Mutating an antibody Fv against Alba

The target is the DNA/RNA-binding protein Alba from Thermoplasma volcanium: MAEENIIFVGKKPTMNYVLAVVTQFNNNANKIIIKARGKTISKAVDVAEITRHKFIPDAKYEEIRLDTETLQGERGSSNVSSIEITLSR

The starting Fv, numbered sequentially along its heavy (H:) and light (L:) chains, is: VH: QITLKESGPTLVKPTQTLTLTCTFSGFSLSINSDGVSWIRQPPGKALEWLASIEPDDEKFNNPSLKSRLTVTKDTSKNQVVLTMTNMDPVDTATYYCARLAHARGNIKFLDVWGQGTLVTVSS VL: DIQMTQSPSSLSTSVGDRVTITCRASQGIKNKLAWYQQKPGKAPKLLIYAASKLQSGVASRFSGSGSGTDFTFTISSLQPEDVATYFCQQSYDSLWTFGQGTKLEIK

Structure prediction before any mutation:
């Protein structure tokens, strides 16, 4: 029925992603998944915390998933950590 | 409705650069949307993944082709462009673009494909 | 590279029969496997993702199972329109690879 709403956290300022998450909740989404890899994991946590404290105070952490993604390059493989933070209301 | 369509030259000479454009509708390459992948299929052979561009401009290239491939996007036009340098007759294939979809748990898949465009590389 | 090996390479069977195609990965890929159908001259069509999840709009006679290295794709009752080549694809690492395909025909 409902599509999963995934916000991919990358190099933009933190508030760009907060606005994207808040917009989805304001468009009647029940769940938002904040996803990040590597260095941007800490930014994803910031996005989740700012959303909860400043904009959507009734949002709750439903699930946090940690995983490893394997990236293939010309010089072989490397691993990067990933996170999926699910906020629900 | 989600659609994608490949456009560009169908005949290219060896050593030339191929530029293909994927024009799509029904989704956007924003931070809350999916990505686009390029895949090719030589006549009668298996599919080969070339490159992807994900939300927030994250890009992945097939390492065996990385020096030859560039993927760019124009979000305002709903377009993704593949550039592949130094074409050779072995690169003759049907080239597809497809929507790169995501699900929870780091699941990725190609759920909607363009019709494909045959690119022939010959002198 | 993660190699995806399909079995059999071709298959001929009757309408109404159960069809089973297997895909083996050269290393563990968890459930990060998709199945595609490709008819001659057409683009591939996604049938199954996450090893076992049926894509929206796909007939319920199609199913998938498995995890790790061994995966199975099943058509519970073959229909004439199912004549096609079927491919598995792993998305476990960033270098996606496809199986060589299984060509399915009707006797």
């Amino acid at each position: 029925m409902a599509e999963e709403n995934i916000i991919f956290v990358g190099k933009k300022p933190t508030m760009n992603y907060v606005l994207a998450v808040v917009t989805q909740f304001n468009n009647n989404a029940n769940k938002i998944i904040i996803k990040a890899r590597g260095k941007t994991i800490s930014k994803a946590v910031d996005v989740a915390e700012i959303t909860r404290h400043k904009f959507i105070p009734d949002a709750k952490y439903e699930e946090i998933r940690l995983d490893t993604e394997t990236l293939q390059g010309e010089r072989g493989s490397s691993n990067v950590s990933s996170i999926e933070i699910t906020l629900s209301r | 409705q989600i659609t994608l369509k490949e456009s560009g030259p169908t005949l290219v000479k060896p050593t030339q650069t191929l530029t293909l454009t994927c024009t799509f509708s029904g989704f956007s390459l924003s931070i809350n949307s999916d990505g686009v992948s390029w895949i090719r299929q030589p006549p009668g052979k298996a599919l080969e993944w070339l490159a992807s561009i994900e939300p927030d401009d994250e890009k992945f290239n097939n390492p065996s082709l990385k020096s030859r491939l560039t993927v760019t996007k124009d979000t305002s036009k709903n377009q993704v462009v593949l550039t592949m340098t130094n074409m050779d007759p072995v690169d003759t294939a049907t080239y597809y673009c497809a929507r790169l979809a995501h699900a929870r748990g780091n699941i990725k898949f190609l759920d909607v494909w363009g019709q494909g465009t045959l690119v022939t590389v010959s002198s | 590279d993660i190699q995806m090996t399909q079995s059999p390479s071709s298959l001929s069977t009757s309408v109404g029969d159960r069809v089973t195609i297997t895909c083996r990965a050269s290393q563990g890929i968890k459930n990060k496997l998709a199945w595609y159908q490709q008819k001659p001259g057409k683009a591939p069509k996604l049938l199954i993702y996450a090893a076992s999840k049926l894509q929206s709009g796909v007939a319920s006679r199609f199913s998938g199972s498995g995890s790790g290295t061994d995966f199975t794709f099943t058509i519970s009752s073959l229909q004439p329109e199912d004549v096609a080549t079927y491919f598995c694809q792993q998305s476990y690492d960033s270098l996606w690879t496809f199986g060589q395909g299984t060509k399915l025909e009707i006797k």

Structures and outcomes here are computed rather than measured, so read every effect on binding as a prediction.

Looking at H:E54R, the predicted verdict is unfavorable against the starting Fv, which remains our template, the best design so far. In CDR-H2, the glutamate forms a salt bridge with target R37 (target residues carry no prefix). Arginine reaches the ring of F8, but also sets a positive charge beside R37. Turning attraction into repulsion probably costs more than the new packing returns.

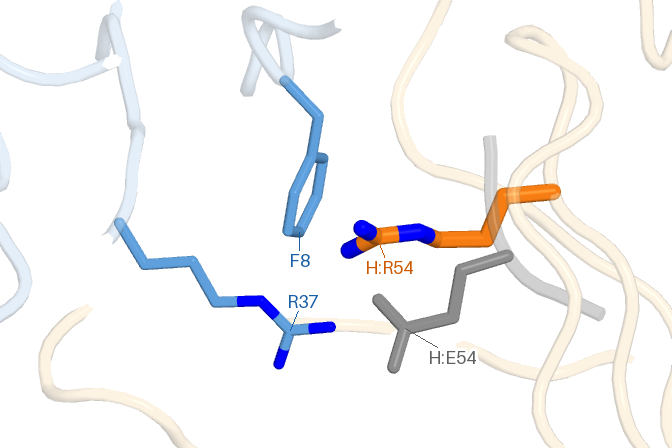
H:E54R is shown with the old side chain in gray, the new one in orange and target residues F8 and R37 in blue. These views use one predicted model apiece and draw its polar contacts as dashes; the discussion ignores those that don't recur across predictions.

Carrying H:S33L, H:D56L, H:R104H and H:K108W, the binder is predicted to bind less well than the template. H:L56 lies against F8, V9 and G10, and H:W108 also meets F8. In exchange, CDR-H3 gives up the salt bridges from H:R104 to E63 and from H:K108 to E69, although the histidine hydrogen-bonds to E63, R65 and E84. H:I31 also leaves the helix residues Y17 and A20. The extra nonpolar contact apparently fails to cover these losses, but no single mutation can be blamed.

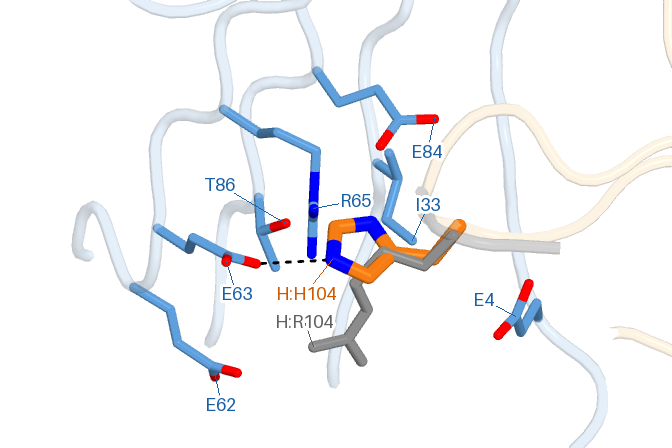
H:R104H is shown among target residues including E4, I33, E63, R65 and E84.

Swapped into the template, L:D93K does not appreciably alter predicted binding and is not kept. The CDR-L3 aspartate rests against T70 and hydrogen-bonds to Q72, whereas lysine only grazes T70. Tolerance of a charge reversal suggests that this hydrogen bond contributes little.

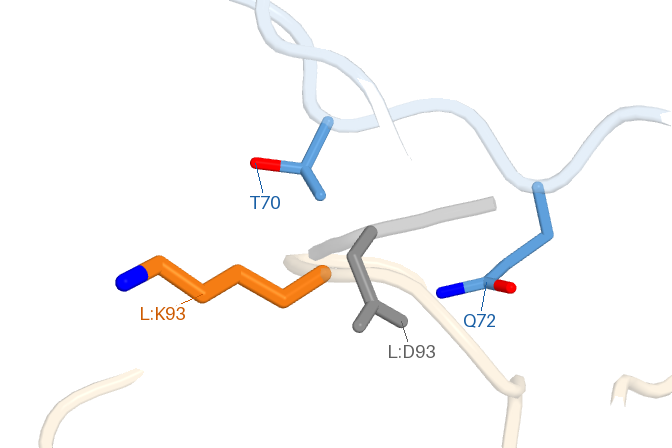
L:D93K is shown beside target T70 and Q72.

Summed up in a word, the prediction for H:E54V, H:E58Q and H:G105H is worse, so the template stays. The CDR-H2 glutamates each pair with R37; valine loses touch with the target, and glutamine offers only a neutral hydrogen bond. In CDR-H3, histidine keeps the backbone bond to E84 and adds contacts with E63 and R65. Stripping negative charge from around R37 is a plausible cause, though H:I31 again slips off the helix.

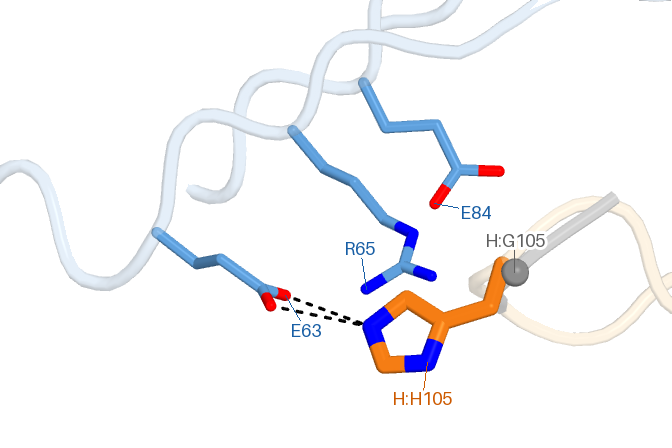
H:G105H is shown with target E63, R65 and E84.

As a result of H:N32G, H:S33N and L:L95A, predicted affinity is gained, and this mutant becomes the template. In CDR-H1, H:N32 leans on I7, while its glycine replacement makes a backbone-to-backbone hydrogen bond with F8. H:N33 settles against I6, and L:A95 retains the leucine's contact with Q72. Elsewhere, H:I31 adds N16 and H:D57 pairs with K12, although the H:E54 salt bridge to R37 lapses. Glycine's backbone freedom may help the loop fit along the target strand, but the three mutations share the credit.

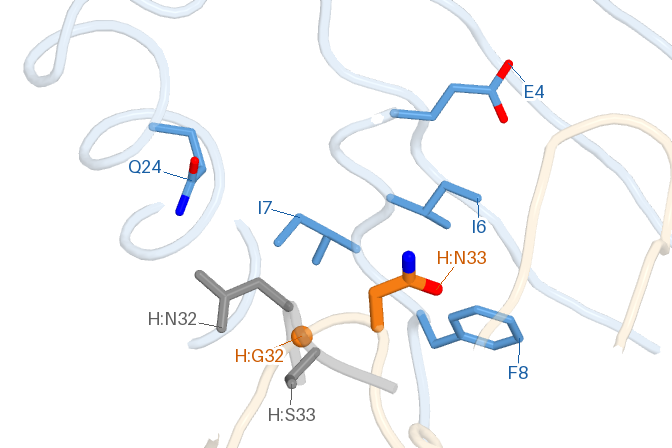
H:N32G and H:S33N are shown with target E4, I6, I7, F8 and Q24.

Relative to the template, H:I31D is predicted to disfavor complex formation and is dropped. This CDR-H1 isoleucine nestles against K12 and the helix residues N16, Y17 and A20. Aspartate forms a salt bridge with K12 but abandons the helix, while the H:G32 bond to F8 and the H:D57 bridge to K12 disappear. The mutant seems merely to hand K12 a new partner while sacrificing nonpolar packing.

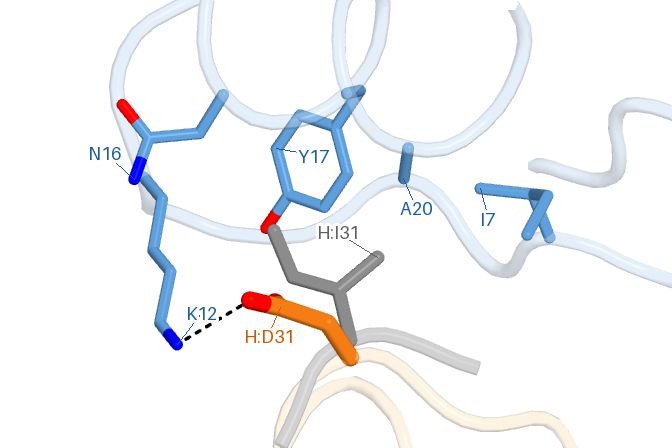
H:I31D is shown with target I7, K12, N16, Y17 and A20.

For H:H102L, the computed binding verdict is slightly favorable, and the leucine joins the template. At this CDR-H3 position, histidine contacts F8, whereas leucine covers both I6 and F8. Alternate residues of a strand point the same way, so these offer a hydrophobic patch that plausibly suits an aliphatic side chain. The H:E54 salt bridge with R37 also returns.

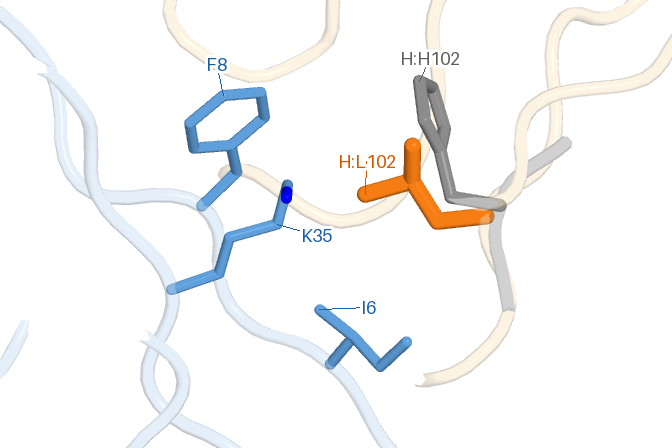
H:H102L is shown with target I6, F8 and K35.

Carrying H:E58S, H:L102H and L:W96F, the binder is essentially unchanged in predicted binding, so the template stands. Serine loses the salt bridge that H:E58 now makes with K11, and histidine only brushes I6 and F8. Neither aromatic residue at L:96 in CDR-L3 holds a steady target contact. New CDR-H1 packing against I6, I7 and K12 may offset the losses.

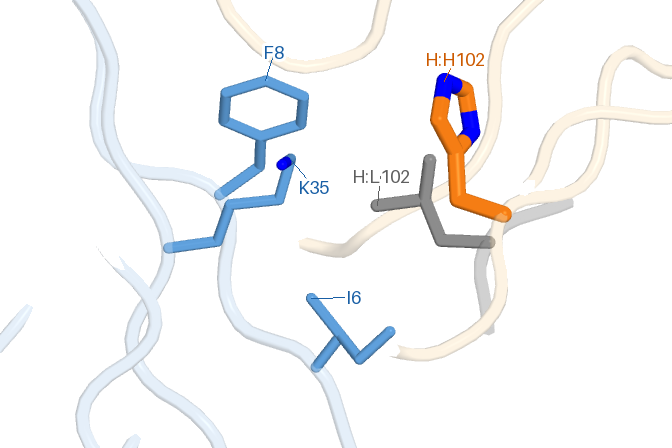
H:L102H is shown with target I6, F8 and K35.

Swapped in together, H:L102H, H:A103L, L:K53S and L:D93S leave modeled binding about level with the template and are not adopted. Histidine keeps F8 but loses I6, while the larger H:L103 reaches the target's N-terminus, from M1 to E4. L:S93 stays on T70 without bonding to Q72, and L:53 in CDR-L2 has no lasting contact before or after. Small gains and losses may be canceling.

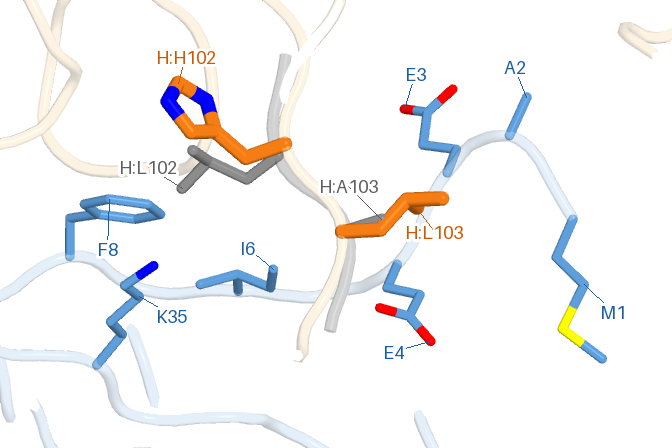
H:A103L and H:L102H are shown with target M1 through E4, I6, F8 and K35.

The one-word prediction for H:L102H, H:F109K, L:D93S and L:W96F is neutral, and none is kept. Again histidine lets go of I6, and serine of Q72. The lysine at H:109 in CDR-H3 just skims E3, and L:F96 stays out of contact. As before, CDR-H1 picks up packing on I6, I7 and K12, which could hide the modest cost of removing the leucine.

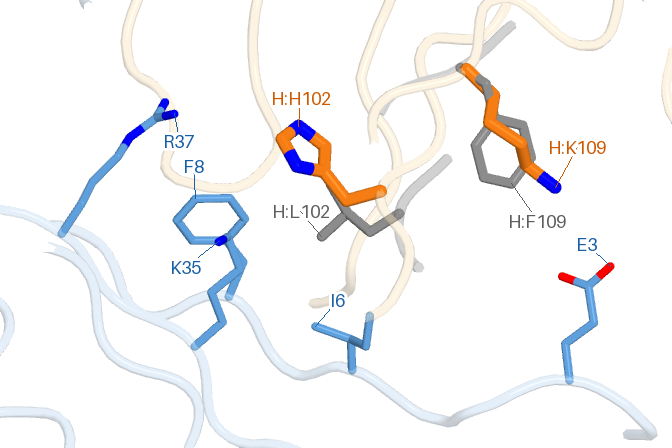
H:L102H and H:F109K are shown with target E3, I6, F8, K35 and R37.

As a result of H:E58S, H:L102H, H:F109K and L:D93S, predicted affinity is neither gained nor lost, and the template holds. Histidine sits on F8 and K35, and H:K109 finds no stable partner. The H:E58 bridge to K11 and the L:D93 bond to Q72 vanish together without evident penalty, which suggests that both are peripheral.

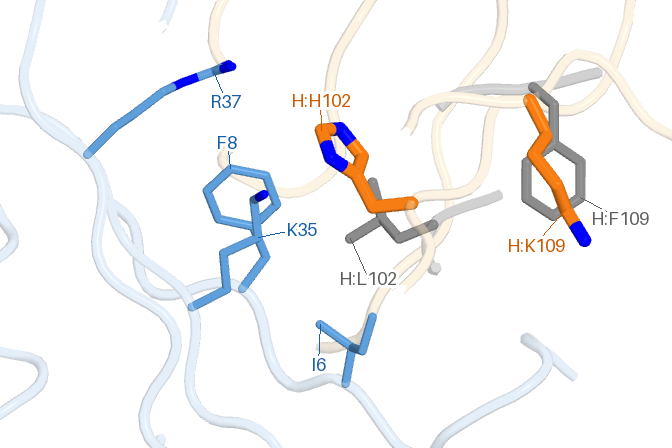
H:L102H and H:F109K are shown with target I6, F8, K35 and R37.

Relative to the current template, a repeat of H:I31D is predicted to leave complex formation unaffected, and it is not retained. In this template's model the isoleucine only brushes I7 and A20, and aspartate does the same. The earlier, unfavorable swap removed a well-seated isoleucine, whereas here there seems to be little packing to lose. A mutation's effect can depend on the background that receives it.

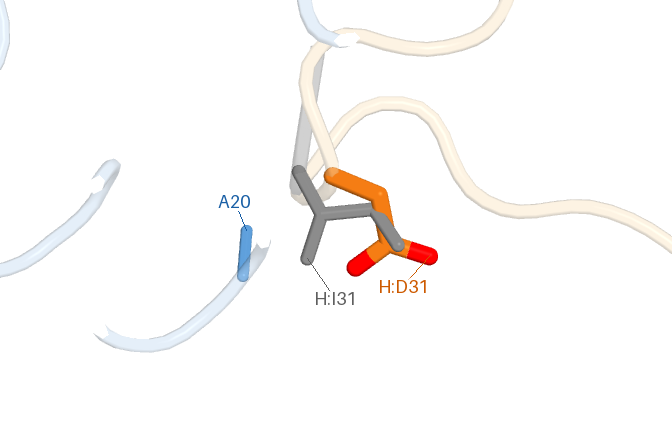
H:I31D is shown near target A20.

Looking at L:S94G, the predicted verdict is neutral, so serine stays. This CDR-L3 residue bonds backbone to backbone with T70, rests on L71 and hydrogen-bonds to the Q72 backbone. Glycine keeps only faint contact with that strand. New hydrogen bonds from L:D93 to Q72 and from framework H:K66 to E74 may compensate, but the contacts do not fully explain the tolerance.

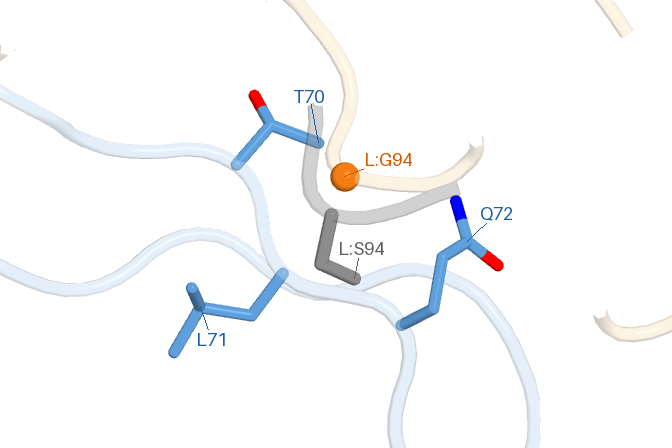
L:S94G is shown with target T70, L71 and Q72.

Carrying H:E58S, L:K53S and L:D93S, the binder is expected to bind about as well as the template, which remains in place. H:58 trades its salt bridge with K11 for a hydrogen bond to R37, L:53 remains unengaged, and L:S93 keeps only T70. With H:L102 left intact this time, the three serines still show no net benefit, although that leucine does drift off I6.

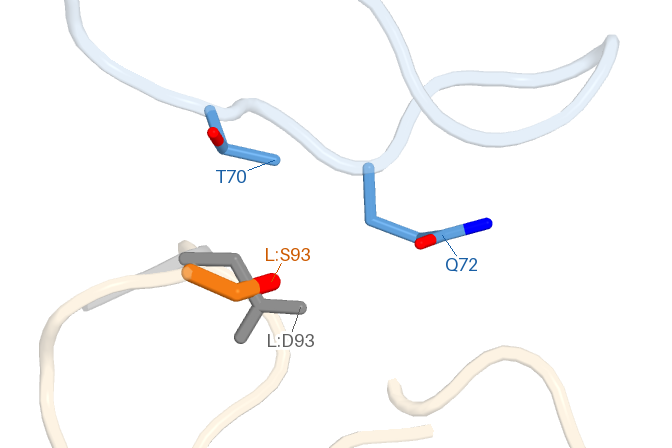
L:D93S is shown with target T70 and Q72.

Swapped into the template, H:D34I, H:A101V, H:A103L and L:D93S slightly boost predicted binding, and all four are carried forward. H:L103 lies against E4, where alanine made only glancing contact with I6 and E84. L:S93 holds T70 and releases Q72. Neither H:34 in CDR-H1 nor H:101 in CDR-H3 steadily touches the target, so any effect of theirs is probably indirect, perhaps through loop shape. H:I31 gains I7 and K12, while H:N106 loses hydrogen bonds to K35 and D67. Since H:A103L and L:D93S have also appeared in neutral mutants, the gain can be assigned only to the combination.

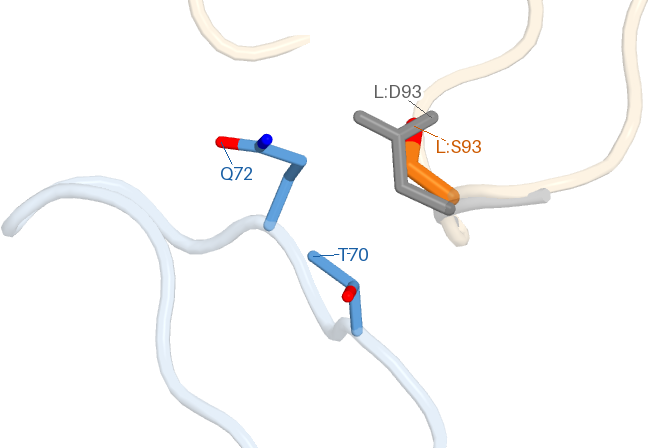
L:D93S is shown next to target T70 and Q72.

Summing up H:N33S, H:L102H, H:L103S and L:A95S, the prediction is much worse binding, and the mutant is discarded. H:S33 nearly loses I6, and histidine gives it up while keeping F8 and hydrogen-bonding to K35. H:S103 replaces packing on E4 with a hydrogen bond, and L:S95 still meets Q72. H:I31 also comes away from I7 and A20. Loosening nonpolar contacts in CDR-H1 and CDR-H3 at once may explain the large drop, which occurs even though H:N106 recovers hydrogen bonds.

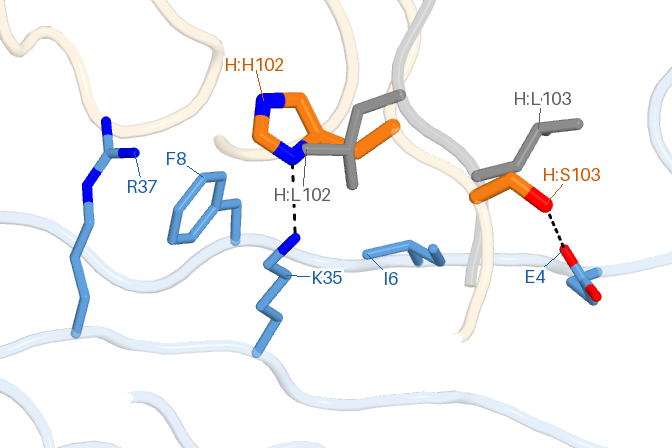
H:L102H and H:L103S are shown with target E4, I6, F8, K35 and R37.

As a result of H:E58S, H:L102H, L:S93T and L:W96F, computed affinity hardly moves, and the template is retained. Leucine here spans I6, F8 and K35, while histidine holds only F8. H:58 stays at the fringe of R37, threonine meets T70 as serine does, and L:96 remains uninvolved. Because histidine is tolerated on this template too, it is unlikely to account alone for the preceding drop.

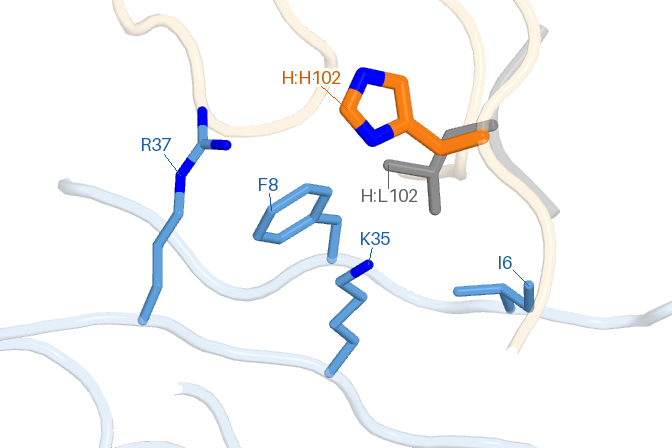
H:L102H is shown with target I6, F8, K35 and R37.

Relative to the template, H:N33S alone appears in the model to leave complex formation unaffected, so asparagine stays. Serine maintains the contact with I6, although H:L102 loses its own. This isolates another part of the much weaker four-mutation design, whose drop presumably comes from H:L103S, from L:A95S or from several changes acting together.

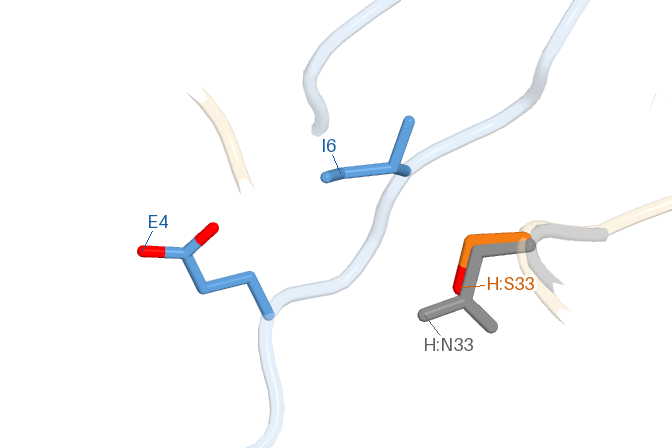
H:N33S is shown with target E4 and I6.

Looking at H:I31A, H:E54Y and H:D56Y, the predicted verdict is strongly unfavorable, and the template stands. Alanine keeps none of the isoleucine's contacts with I7, K12, N16, Y17 and A20. The tyrosines erase the salt bridges from H:E54 and H:D56 to R37, with H:Y54 scarcely reaching that arginine and H:Y56 lying on I7 and F8. H:E58 takes up a bridge to R37, but the H:G32 bond to F8 and the H:D57 bridge to K12 are lost. Losing helix packing and charge pairing together likely explains the size of the effect, though their shares cannot be separated.

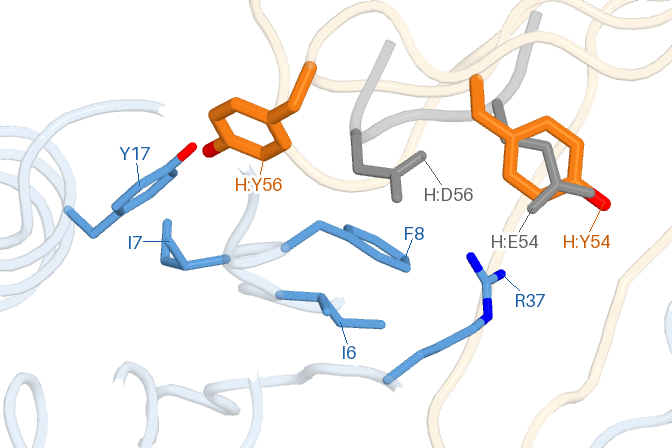
H:D56Y and H:E54Y are shown with target I6, I7, F8, Y17 and R37, with the old binder laid onto the new pose.

The best design overall carries H:N32G, H:S33N, H:D34I, H:A101V, H:H102L, H:A103L, L:D93S and L:L95A, and it is predicted to bind far better than the starting Fv, with a confidently modeled interface. Its sequence is: VH: QITLKESGPTLVKPTQTLTLTCTFSGFSLSIGNIGVSWIRQPPGKALEWLASIEPDDEKFNNPSLKSRLTVTKDTSKNQVVLTMTNMDPVDTATYYCARLVLLRGNIKFLDVWGQGTLVTVSS VL: DIQMTQSPSSLSTSVGDRVTITCRASQGIKNKLAWYQQKPGKAPKLLIYAASKLQSGVASRFSGSGSGTDFTFTISSLQPEDVATYFCQQSYSSAWTFGQGTKLEIK

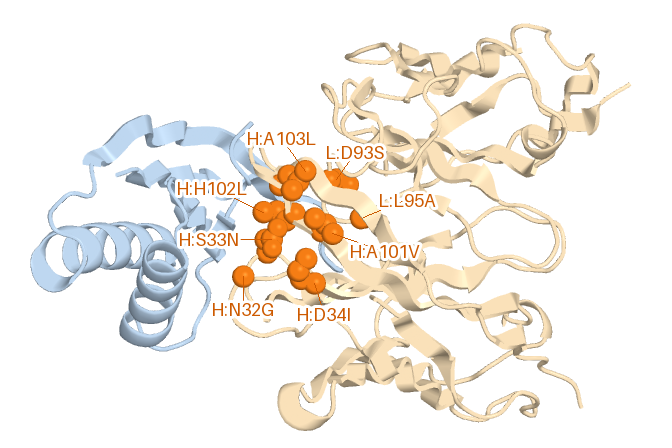
The whole final complex is shown with the target in pale blue, the binder in pale orange and the side chains that differ from the start as orange spheres.

The predictions favor a binder that fits closely along Alba's I6 to F8 strand and the nearby helix. That means a substantial hydrophobic side chain at H:31 to reach N16, Y17 and A20, and glycine at H:32 with its backbone bonded to F8, although the glycine was tested only within a group. Either asparagine or serine at H:33 serves against I6. In CDR-H3, leucine is mildly preferred at H:102 over I6 and F8, and leucine at H:103, against E4, belongs to a favored combination.

Around this core, the models favor acidic CDR-H2 side chains, with H:E54 and H:D56 facing R37 and H:D57 facing K12. The best design also retains the salt bridges from H:R104 to E63 and from L:K30 to D67, neither tested in isolation. CDR-L3 runs along T70 to Q72 and tolerates the changes tried at L:93 and L:94. The predictions argue against placing a positive charge at H:54, exchanging several salt bridges for hydrophobic or aromatic bulk, shrinking or charging a well-packed H:I31, and loosening the nonpolar contacts of CDR-H1 and CDR-H3 together.